Client: The target is an anti-sigma factor antagonist from Pseudomonadota: MSIIATTKNGVFIAMPDGRLDTNTSPEAEQLIMAAIENGENKIVIDFSKTDYISSSGLRVILKTAKVLKPKNGKAALCNTNKQIHEVLEISGFLGVLKSFDSLDEAMTFVNS

The starting design is a 78-residue minibinder: DGEAFLSIEMAEATERVLEKLLRFAIRHGMDEEIAEVYRFMRDLDRADYEEVEYYFDKAMSRFKELKAEYGDDYFFDQ

Where do they meet?

Consultant: Mainly binder helices 1 and 3 cover a largely helical target site. Its hydrophobic portion includes Leu58, Leu62, Val87, Ile90 and Phe93, alongside polar Ser55 and Ser91 and charged Arg59, Lys63, Lys66 and Glu86. All structures here, and all judgments of whether binding rises, falls or holds, are computed rather than measured.

Client: What do F5M and D57R do together?

Consultant: The predicted effect is negative, with no reliable pose. Binder Phe5 originally rests against target Lys66, while binder Asp57 hydrogen-bonds to target Ser55, including its backbone. Arginine cannot replace aspartate as an acceptor, a plausible cost, though either mutation could be responsible.

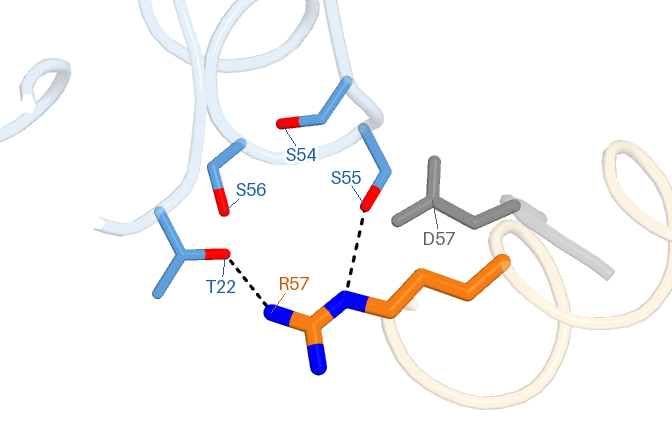
D57R near target Thr22, Ser54, Ser55 and Ser56, with the old side chain gray, the new one orange and target residues blue. Throughout, dashed lines are the polar contacts of just the one model drawn; a bond that most other predictions lack is treated as absent in the text.

Client: And F63Y, in helix 3?

Consultant: Predicted binding is essentially unchanged, so the starting design stays. Binder Phe63 lies against target Glu86 and Ile90. Tyrosine keeps the ring, but this pose is too uncertain to show what its hydroxyl does.

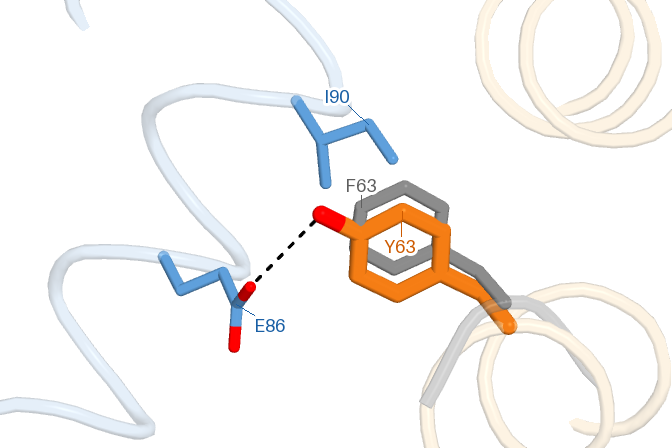
F63Y beside target Glu86 and Ile90.

Client: What about R16E with D57G?

Consultant: The pair underperforms in silico and is dropped. Binder Arg16 hydrogen-bonds to the backbone of target Ser91, and glutamate lacks its donors. Glycine removes the carboxylate facing target Ser55 and may loosen the helix. Without a dependable pose, both explanations remain inferences.

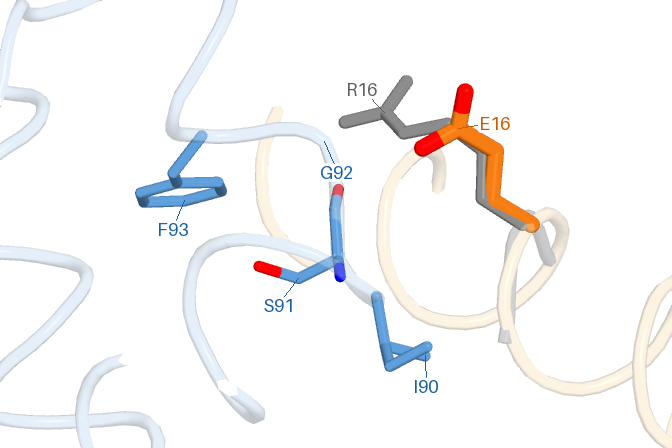
R16E, overlaid on the earlier design's pose, near target Ile90, Ser91, Gly92 and Phe93.

Client: How does L6Y fare?

Consultant: It is expected to be a weaker binder. Binder Leu6 nestles among target Arg59, Leu62 and Lys63, where a rigid, bulkier ring may fit poorly. The variant's placement is unresolved.

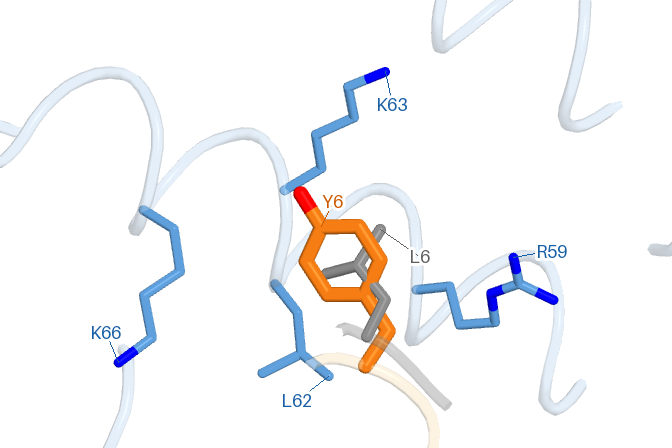
L6Y among target Arg59, Leu62, Lys63 and Lys66.

Client: Suppose we combine L6F, M10V, F63L and F76A?

Consultant: That design is less likely to bind, by the model, and has no trustworthy pose. Besides putting a ring at binder position 6, it shortens Met10, which reaches target Ser55 and Leu58, and shrinks Phe63 and Phe76, which both touch target Ile90. Lost hydrophobic coverage could matter, but the effects are inseparable.

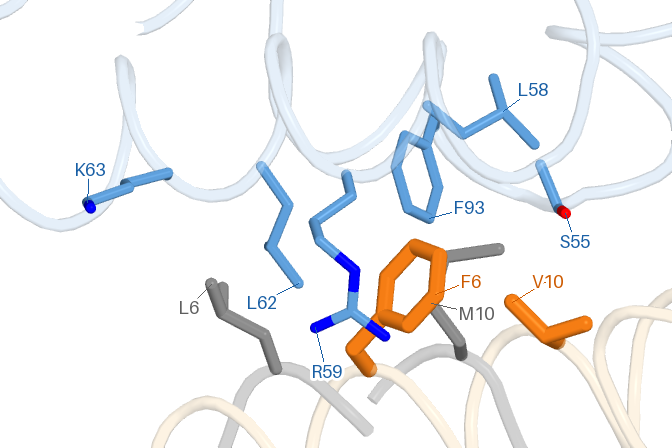
L6F and M10V near target Ser55, Leu58, Arg59, Leu62, Lys63 and Phe93.

Client: What happens with K64F?

Consultant: The modelled interface improves, making this the running best. In helix 3, Lys64 only grazes target Val87, whereas phenylalanine lies against target Gln83, Glu86 and Val87, probably burying more nonpolar surface. Elsewhere, binder Asp57 settles against target Ser55, binder Asp72 leaves the like-charged target Glu86, and binder Glu53 loses its hydrogen bond to target Ser56.

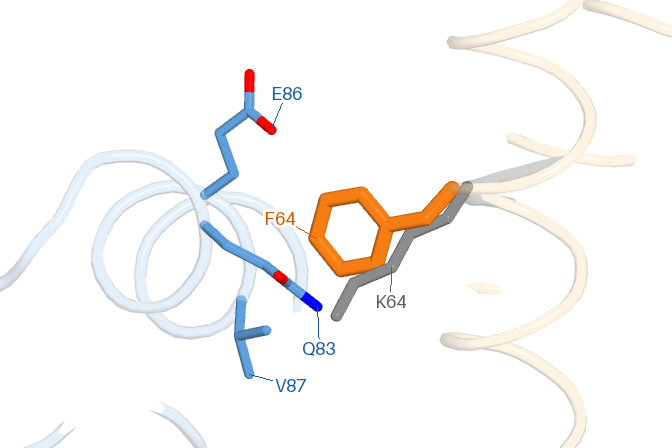
K64F beside target Gln83, Glu86 and Val87.

Client: And F5Y on that background?

Consultant: It performs about equally in silico and is not kept. Either ring lies along target Lys66, so the hydroxyl apparently adds little.

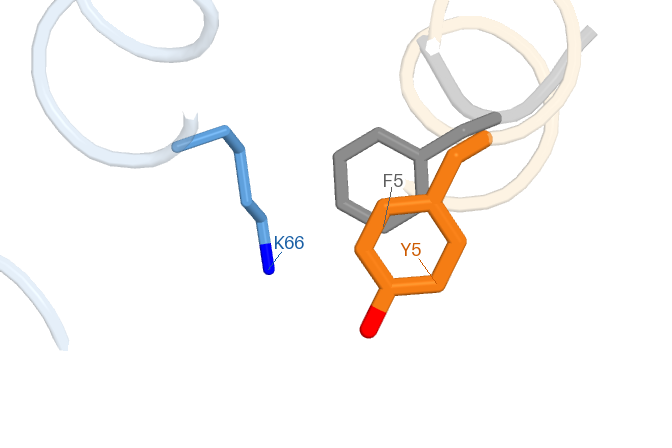
F5Y beside target Lys66.

Client: What comes of F40I with E53L?

Consultant: The predicted effect is positive, and both carry forward. Binder position 40, in helix 2, has no lasting target contact either way. Leu53 gives up the glutamate's salt bridge to target Arg59 but retains the packing and backbone hydrogen bond with target Ser55, while binder Tyr49 now meets that arginine. The bridge seems dispensable, though neither mutation is isolated.

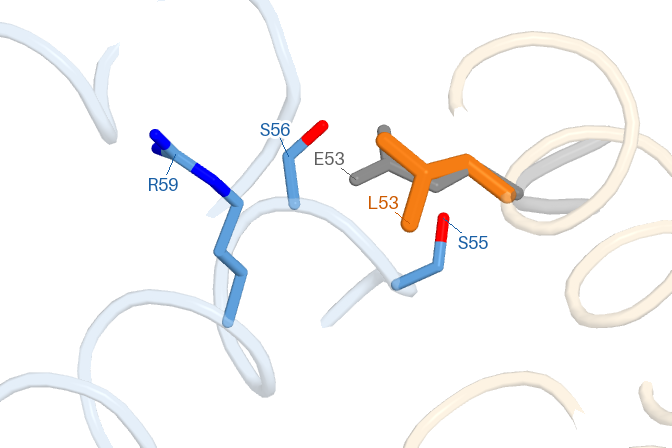
E53L near target Ser55, Ser56 and Arg59.

Client: How about E12I, R16N, Y49L and F63Y?

Consultant: This is expected to be a stronger binder and becomes the running best. Binder Tyr63 adds a hydrogen bond to target Glu86 while preserving the ring's packing. The shorter Asn16 still bonds to target Ser91's backbone but loses packing there and at target Gly92. Binder Leu49 mostly withdraws from target Arg59, and position 12 stays off the interface. No single mutation can take the credit.

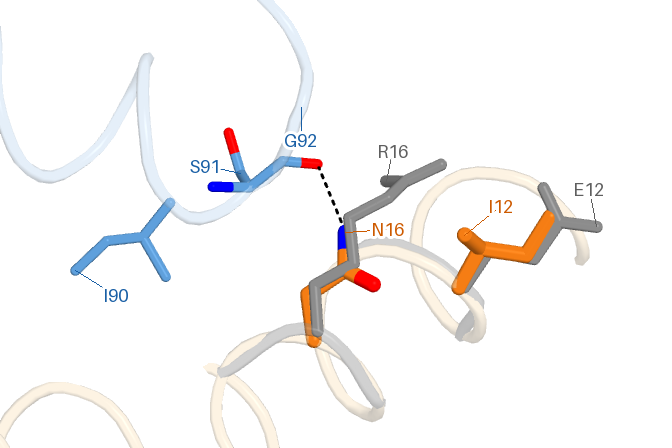
R16N and E12I, with target Ile90, Ser91 and Gly92.

Client: What does G2M do?

Consultant: It outperforms the running best in silico and replaces it. At the start of helix 1, glycine has no sustained target contact, while methionine reaches target Lys63 and Lys66. Lysine's long hydrocarbon stem can accommodate a flexible nonpolar partner, which probably explains the gain.

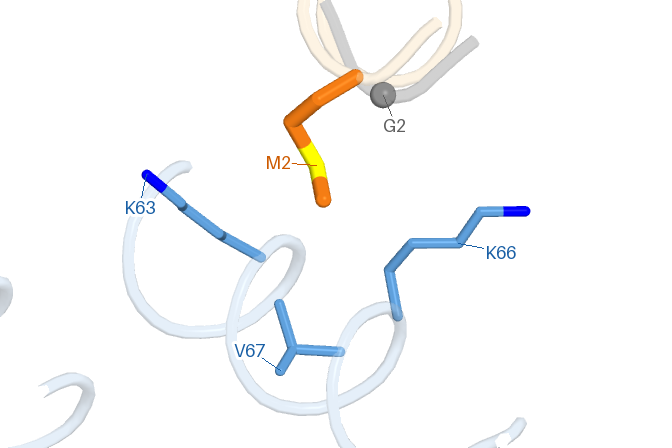
G2M near target Lys63, Lys66 and Val67.

Client: And E36Q?

Consultant: The modelled interface holds steady, so Glu36 stays. Neither side chain engages the target from helix 2, and removing the charge appears to matter little.

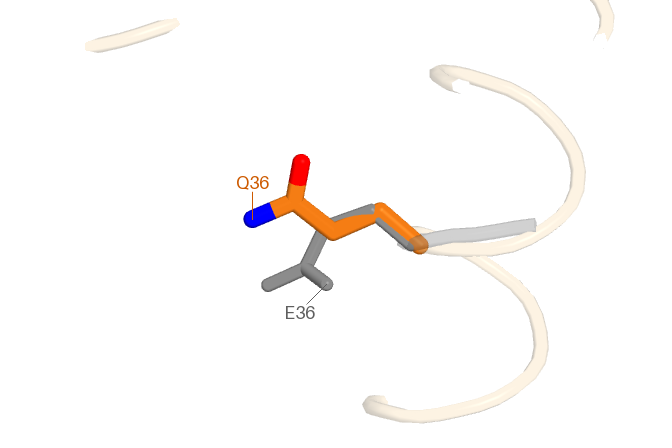
E36Q, with no target residue near enough to draw.

Client: What about E50L with Y63S?

Consultant: The design is far less likely to bind, by the model, and loses any reliable pose. Binder Glu50 only brushes target Arg59, whereas Tyr63 covers target Glu86 and Ile90 and bonds to the glutamate. Serine has a hydroxyl but lacks the ring's reach and surface. That is the likelier cause, although E50L may contribute.

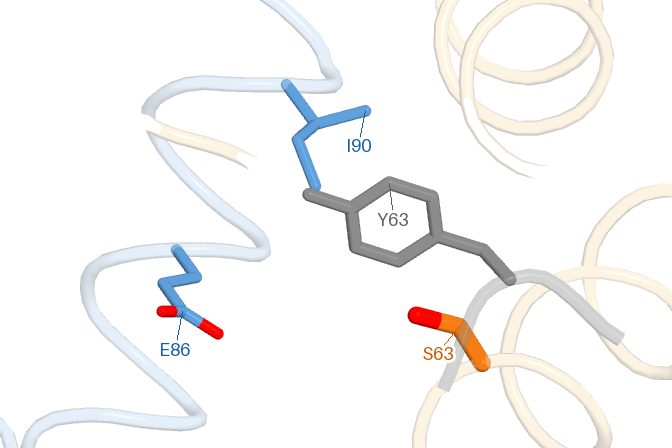
Y63S near target Glu86 and Ile90.

Client: What if Y63F restores the original residue?

Consultant: The predicted effect is neutral, and tyrosine stays. Phenylalanine keeps contact with target Ile90 but loses both packing and hydrogen bonding with target Glu86. As with F63Y alone, the ring appears more important than the hydroxyl.

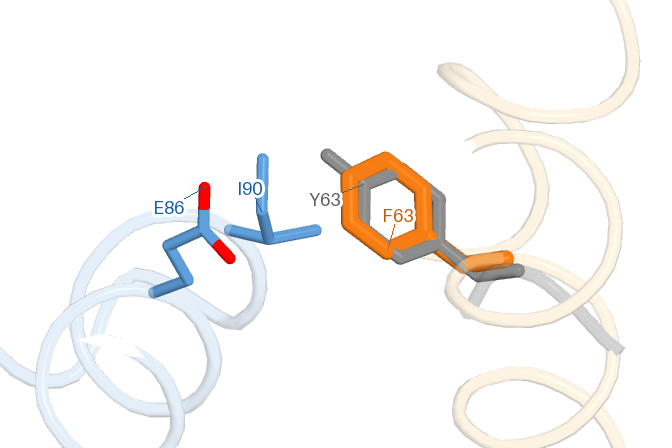
Y63F beside target Glu86 and Ile90.

Client: And E50D with Y63W?

Consultant: Expected binding is much the same, so neither is adopted. Binder Asp50 loses the faint contact with target Arg59. Tryptophan still hydrogen-bonds to target Glu86 and covers target Ile90, suggesting room for a larger aromatic. Binder Val17 replaces Ala13 against target Ser91, and binder Leu53 reaches target Arg59.

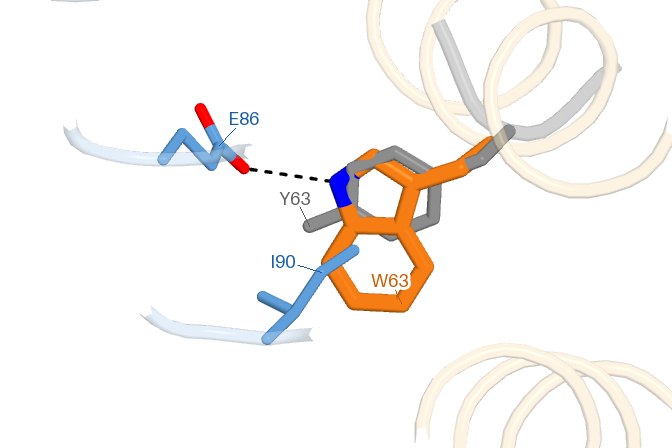
Y63W beside target Glu86 and Ile90.

Client: How do F5Y, L6H, R46T and D48N fare?

Consultant: The modelled interface deteriorates, and the set is discarded. Binder Tyr5 gains a hydrogen bond to target Lys66 but leaves target Leu62. Binder His6 loses target Arg59, which binder Leu49 picks up, and Met2 lets go of target Lys63 and Lys66. Positions 46 and 48 remain off the interface. Since F5Y alone is neutral earlier, L6H is the suspect, consistent with the other rings tried there, but unproven.

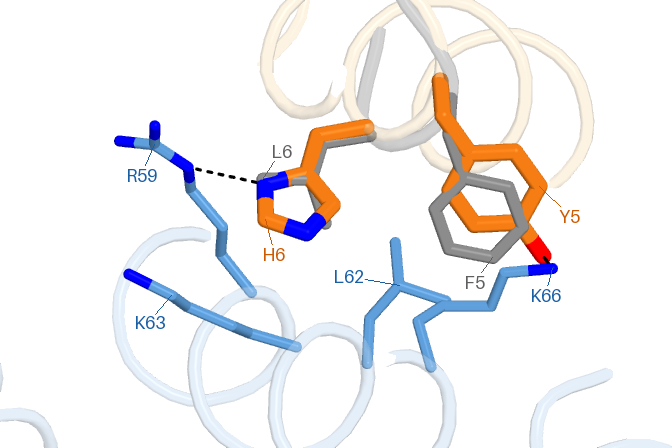
L6H and F5Y near target Arg59, Leu62, Lys63 and Lys66.

Client: What about D1S with E9G?

Consultant: The pair is more likely to bind, by the model, and is kept. Binder position 1 stays clear of the target. Glu9 rests on target Leu62, which glycine hardly reaches, while binder Val17 gains target Ser91 and binder Leu53 gains target Arg59. Removing a carboxylate from beside leucine might help, but the contacts give no clear explanation.

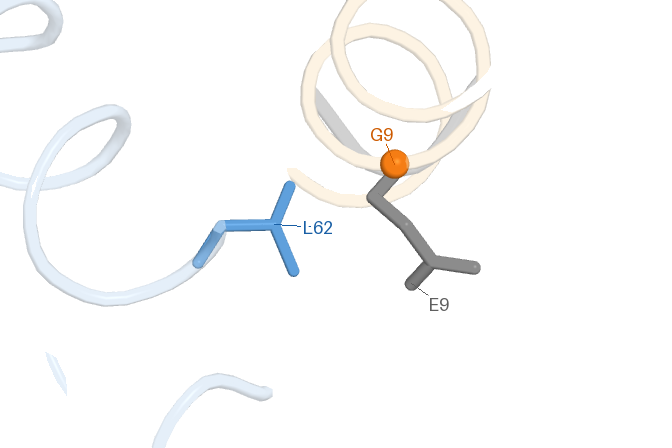
E9G near target Leu62.

Client: Which design is best overall?

Consultant: That one, expected to be a far stronger binder than the start, with a confidently modelled interface. It carries D1S, G2M, E9G, E12I, R16N, F40I, Y49L, E53L, F63Y and K64F.

Its sequence is: SMEAFLSIGMAIATENVLEKLLRFAIRHGMDEEIAEVYRIMRDLDRADLEEVLYYFDKAMSRYFELKAEYGDDYFFDQ

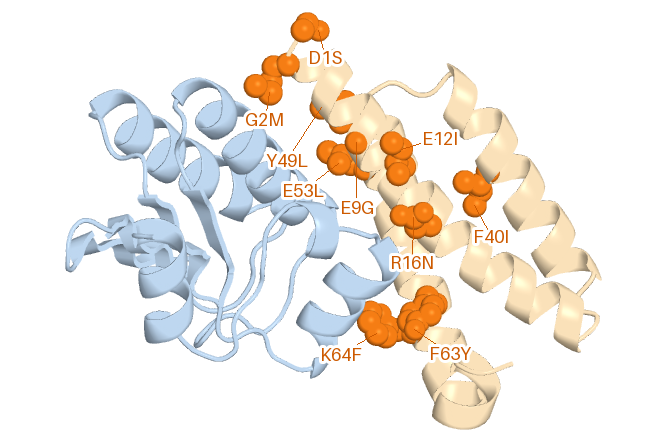
The final complex, with the target pale blue, the binder pale orange and side chains that differ from the start as orange spheres.

Client: So what does this target want from a binder?

Consultant: The predictions favor broad nonpolar coverage with a few polar anchors. Binder Met2, Phe5 and Leu6 cover the target's Leu62 and neighboring lysine stems. Binder Met10, Ala13, Val17, Phe56 and Met60 span target Leu58, Val87, Ile90 and Phe93, though none is tested alone. Methionine at binder position 2 and phenylalanine at 64 have the clearest individual support, and position 63 suits any of phenylalanine, tyrosine or tryptophan.

The favored designs also keep Asp57 and the backbone of position 53 bonded to target Ser55, a donor at 16 for target Ser91's backbone, and Lys67 paired with target Glu86. A salt bridge from binder position 53 to target Arg59 looks optional. The predictions argue against rings at binder position 6 and, less certainly because those mutations come in groups, against replacing Asp57, putting an acid at 16 or shrinking the aromatic at 63.